The target was a bacterial DUF1292 domain-containing protein.

Target sequence: MAKKSKEQSFALCIENKECEDLEKRKIYRVLPDDEATQEGYLRIVDDSGEDYLYPESYFVLVELPREAQDALQIAS

Starting nanobody, numbered sequentially along the chain: AVQLQASGGGFVQPGGSLRLSCAASGFTSSIQMMGWFRQAPGKEREFVSYIFLASDSEYYEDSVKGRFTISRDNSKNTVYLQMNSLRAEDTATYYCAAARKIREDYFEEDFDYWGQGTQVTVSS

All structures and binding outcomes described here were predicted by computation, and none was measured in an experiment.

## Step 1: Ile102 to Arg

Changing binder Ile102 to Arg, in CDR3, made the modelled interface deteriorate. The isoleucine had rested against the target's strand residues Tyr41 and Leu53, with its backbone hydrogen-bonded to that of Leu53. The variant could not be placed reliably on the target, so its contacts were unknown. A long, charged side chain probably suited this hydrophobic patch poorly. The starting design remained the template, the best design so far and the basis for the next replacement.

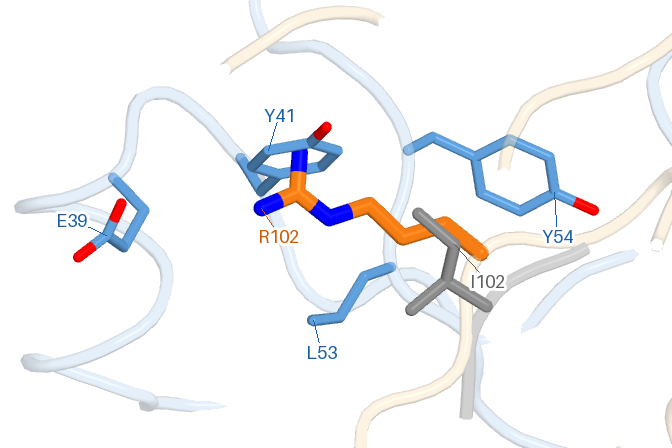
Ile102 to Arg, overlaid on the template's pose, with the old side chain in gray, the new one in orange and target residues, including Tyr41 and Leu53, in blue. The close-ups each come from a single predicted structure, whose polar contacts are dashed; some don't hold up in repeat predictions, and the text doesn't count them.

## Step 2: Lys101 to His

The modelled interface deteriorated with the CDR3 replacement Lys101 to His. In the template, this lysine formed salt bridges with target Asp21 and Asp46 and lay against Asp21 and Tyr52. No dependable pose emerged for the variant. Histidine, being shorter and mostly uncharged at neutral pH, was unlikely to satisfy the aspartates as lysine had.

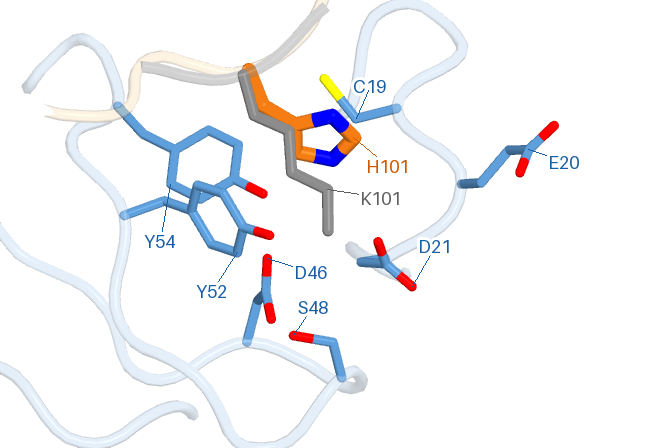
Lys101 to His, with target Asp21, Asp46, Tyr52 and their neighbors.

## Step 3: Lys101 to Phe

Lys101 to Phe was tried at the same binder position, and the modelled interface deteriorated. The prediction left the binding arrangement uncertain. A phenyl ring could in principle have packed against target Tyr52, but it offered no charge to Asp21 or Asp46, and a nonpolar group beside those carboxylates was probably costly.

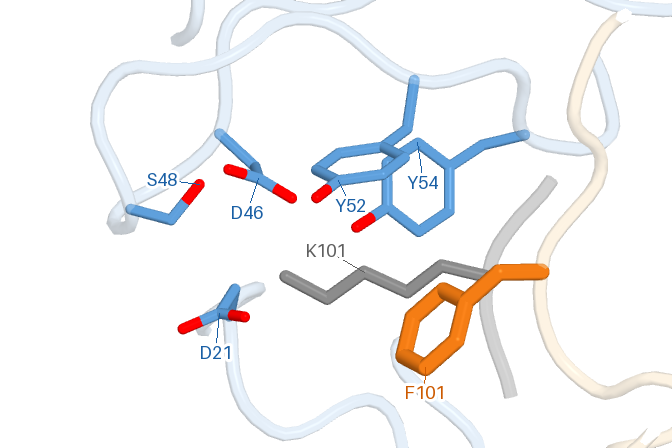
Lys101 to Phe, shown among target Asp21, Asp46, Ser48, Tyr52 and Tyr54.

## Step 4: Ser30 to Phe

In the binder's CDR1, Ser30 to Phe led to a deterioration of the modelled interface. The serine had only grazed Lys17, in a target loop, so lost contacts did little to explain the result. The large ring may have been hard to accommodate there, although the variant's placement was too uncertain to show a clash.

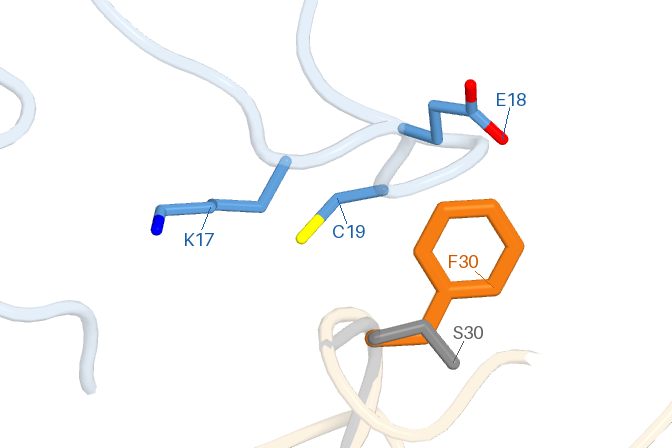
Ser30 to Phe, superimposed on the template's pose beside target Lys17, Glu18 and Cys19.

## Step 5: Arg100 to His

With binder Arg100 changed to His, the modelled interface deteriorated. This CDR3 arginine had formed a salt bridge with Glu20, in an acidic loop of the target. The variant yielded no trustworthy complex, but histidine presumably lacked both the reach and the steady positive charge to maintain that pairing.

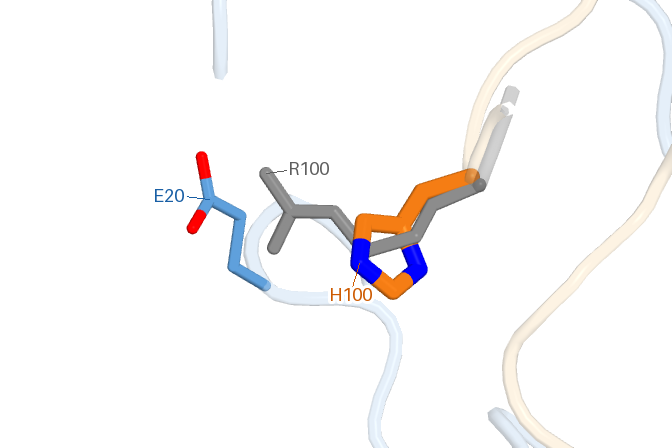
Arg100 to His, laid onto the template's pose next to target Glu20.

## Step 6: Arg103 to Leu

Another CDR3 replacement, Arg103 to Leu, caused the modelled interface to deteriorate. The arginine had made a salt bridge with target Glu50 while both hydrogen-bonding to and lying against target Tyr52. Leucine could supply hydrocarbon surface but neither polar interaction, which may be why the variant found no well-defined position on the target.

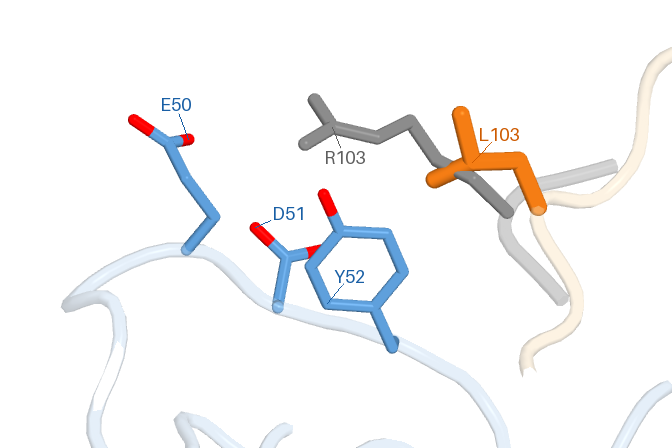
Arg103 to Leu, with target Glu50, Asp51 and Tyr52.

## Step 7: Phe52 to Gly

The modelled interface deteriorated when binder Phe52, in CDR2, was changed to Gly. The phenyl ring had leaned on target Tyr41, and without it the complex was not predicted with confidence. Removing the side chain probably left that tyrosine less covered, and the flexibility of glycine may also have loosened CDR2.

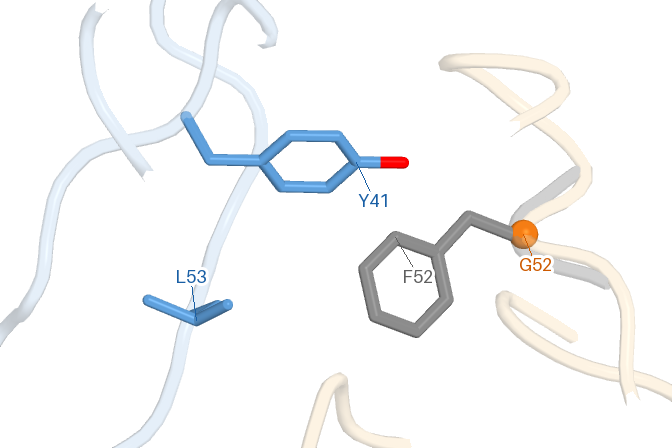
Phe52 to Gly, overlaid on the template's pose near target Tyr41 and Leu53.

## Step 8: Ser55 to Ile

Ser55 to Ile, also in CDR2, brought a deterioration in the modelled interface. The serine had sat against target Tyr41 and shared a backbone hydrogen bond with it. Isoleucine has the same backbone groups, but its branched bulk may have prevented so close an approach. The variant's pose was too doubtful to check this.

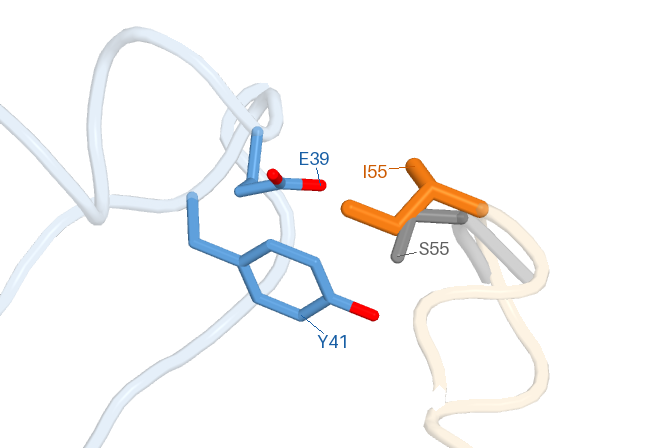
Ser55 to Ile, placed on the template's pose with target Glu39 and Tyr41.

## Step 9: Ser30 to Arg

Back in CDR1, Ser30 to Arg was tested, and the modelled interface deteriorated. The serine's faint contact with target Lys17 gave little explanation, and the variant had no reliable pose. Repulsion from that lysine was possible, despite the acidic residues nearby. Since neutral phenylalanine had also fared poorly, however, limited tolerance for bulk was the simpler inference.

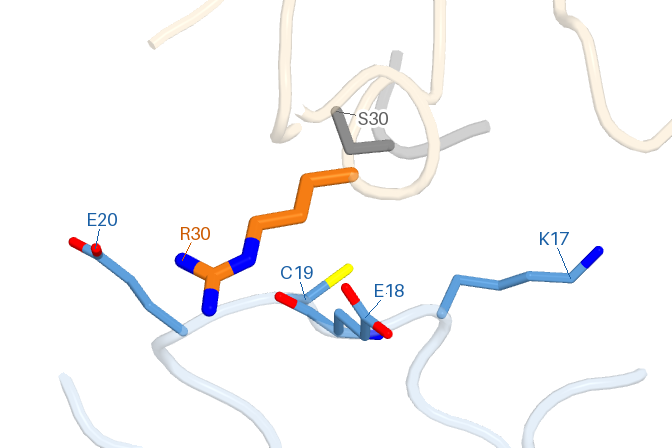
Ser30 to Arg, beside target Lys17, Glu18, Cys19 and Glu20.

## Step 10: Lys101 to Met

After the binder replacement Lys101 to Met, the modelled interface deteriorated. Methionine roughly preserved the long, flexible shape of lysine but lacked the ammonium group that had paired with target Asp21 and Asp46. Although its contacts could not be assigned, the result suggested that shape alone was not enough here.

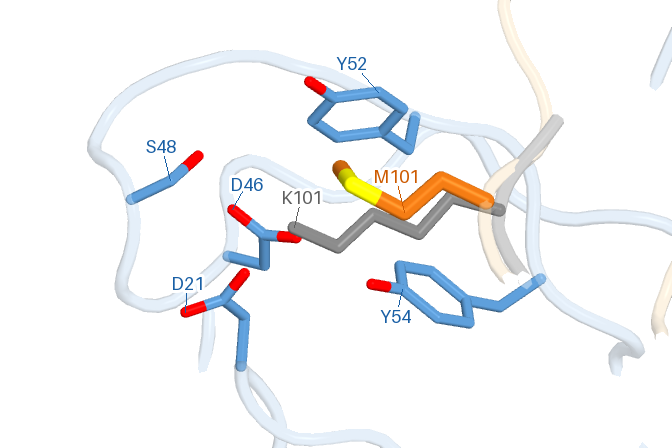
Lys101 to Met, superimposed on the template's pose near target Asp21, Asp46 and Tyr52.

## Step 11: Arg103 to Tyr

Changing binder Arg103 to Tyr made the modelled interface deteriorate. Unlike leucine, tyrosine could in principle have offered target Tyr52 a hydrogen bond as well as packing, yet no convincing pose resulted. Both replacements removed the positive charge facing target Glu50, which pointed to that salt bridge as a likely reason for the preference for arginine.

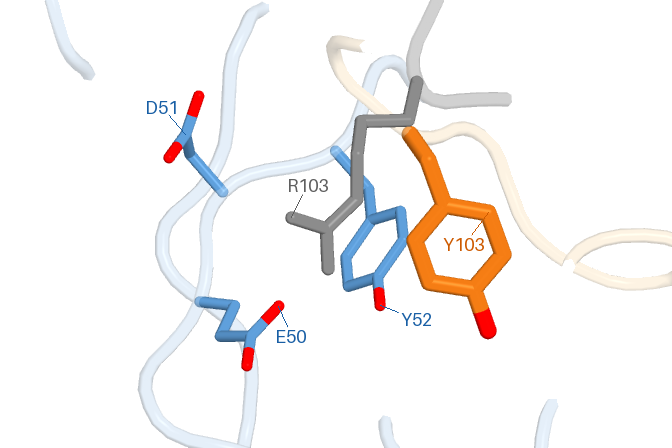
Arg103 to Tyr, laid onto the template's pose alongside target Glu50, Asp51 and Tyr52.

## Step 12: Lys101 to Tyr

The modelled interface deteriorated on changing binder Lys101 to Tyr. The variant's position on the target was unresolved, and a neutral hydroxyl was apparently no substitute for the salt bridges to target Asp21 and Asp46. Histidine, phenylalanine, methionine and tyrosine differed in shape, but all lacked a full positive charge. The starting design was still the template.

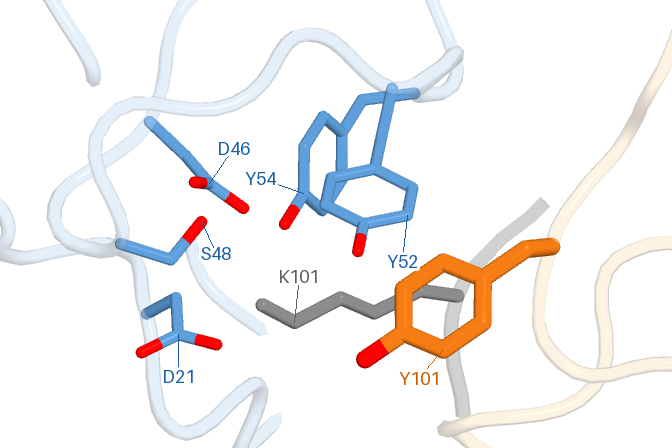
Lys101 to Tyr, with target Asp21, Asp46, Ser48, Tyr52 and Tyr54.

## Step 13: Phe52 to Arg

With binder Phe52 changed to Arg, the modelled interface improved greatly. The arginine lay against target Tyr41, as phenylalanine had, and added a salt bridge to Glu39 in a target helix. Its long chain and flat, charged tip seemed well suited to an aromatic ring with an acid beside it. That reading also fitted glycine, which had offered neither packing nor charge.

Contacts shifted elsewhere too. Binder Phe27 came to rest on target Lys17, binder Gln32 met target Pro55, and binder Ser55 gained a hydrogen bond to target Glu39. Binder Lys101 stopped packing against target Asp21 but kept its salt bridges. The benefit may therefore have included better seating of the nanobody as a whole. This variant became the template.

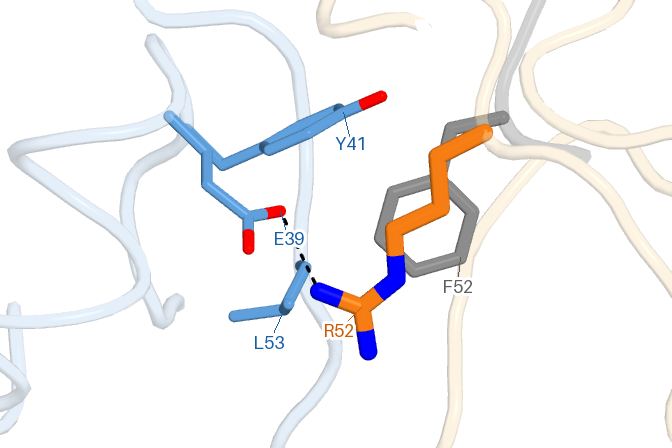
Phe52 to Arg, with target Glu39, Tyr41 and Leu53.

## Step 14: Ser29 to Val

Ser29 to Val was made in CDR1 of the new template, and the modelled interface deteriorated. The serine had lightly brushed target Lys17 and Tyr58, whereas valine retained only a marginal contact with Lys17. So small a difference did not explain the outcome, though a small polar residue may have suited this edge of the interface better. The template kept Ser29.

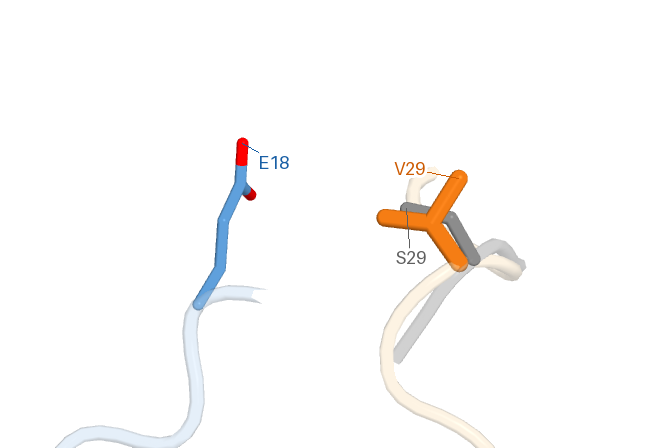
Ser29 to Val near target Glu18, with the template binder laid onto the variant's pose.

## Step 15: Ala54 to Leu

The CDR2 replacement Ala54 to Leu improved the modelled interface. In the template, alanine touched target Tyr41 and made a backbone hydrogen bond to it. Leucine preserved both interactions and extended the packing to target Gly40 and Pro55, probably by filling space that a methyl group could not. Farther away, binder Arg103 gained packing against target Glu50. Leu54 was carried forward with Arg52 in the template.

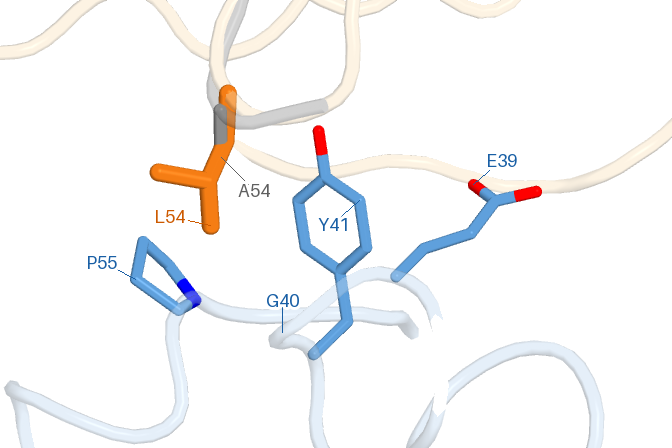
Ala54 to Leu, among target Glu39, Gly40, Tyr41 and Pro55.

## Step 16: Phe107 to Ser

Phe107 to Ser, in the binder's CDR3, left the modelled interface essentially unchanged. Neither residue made a persistent contact with the target, which probably explained why such a large change in size and polarity was tolerated. The replacement was not carried forward.

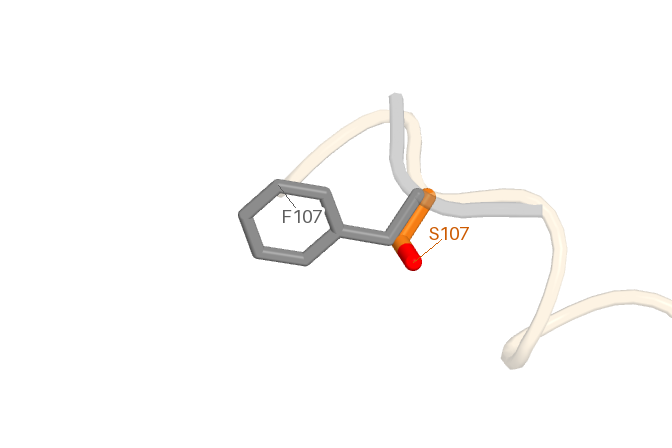
Phe107 to Ser, with no target residue near enough to be drawn.

## The resulting design

The best design overall combined Phe52 to Arg with Ala54 to Leu. Its modelled interface was greatly improved over that of the starting nanobody, and its pose was predicted with confidence.

Final sequence: AVQLQASGGGFVQPGGSLRLSCAASGFTSSIQMMGWFRQAPGKEREFVSYIRLLSDSEYYEDSVKGRFTISRDNSKNTVYLQMNSLRAEDTATYYCAAARKIREDYFEEDFDYWGQGTQVTVSS

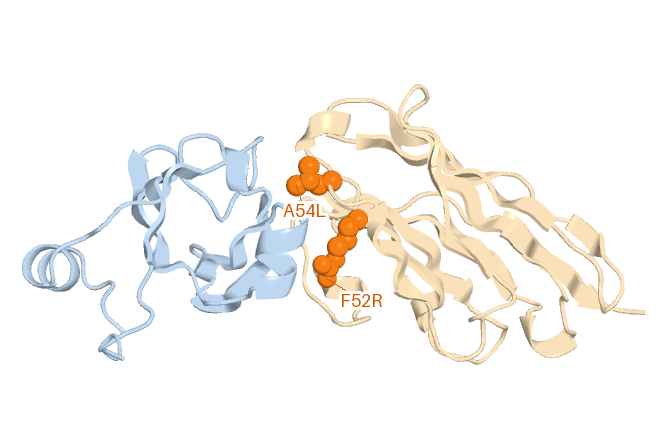
The whole final complex, with the target in pale blue, the binder in pale orange and the side chains from Phe52 to Arg and Ala54 to Leu as orange spheres.

## What the predictions favored

The predictions favored long, positively charged CDR3 side chains facing the target's acids: binder Arg100 with Glu20, Lys101 with Asp21 and Asp46, and Arg103 with Glu50. Charge had to be well placed, however. At binder position 102, hydrophobic isoleucine was preferred to arginine against target Tyr41 and Leu53. Binder Glu104 paired with target Arg43 while sitting near the like charge of target Asp33, but it was never varied.

In CDR2, the favored residues covered target Tyr41 and also engaged its surroundings, with binder Arg52 reaching Glu39 and binder Leu54 reaching Gly40 and Pro55. Binder Ser55 and Ser57 added hydrogen bonds to target Glu39. In the final CDR1, Phe27 rested on target Lys17 and Glu18, Ser29 hydrogen-bonded to Lys17, and Gln32 contacted target Pro55 and Tyr58.

The binder changes to avoid, according to these predictions, were removing the positive charge at 100, 101 or 103, putting arginine at 102, stripping the side chain from 52, and exchanging the small serines at 29, 30 or 55 for bulkier residues.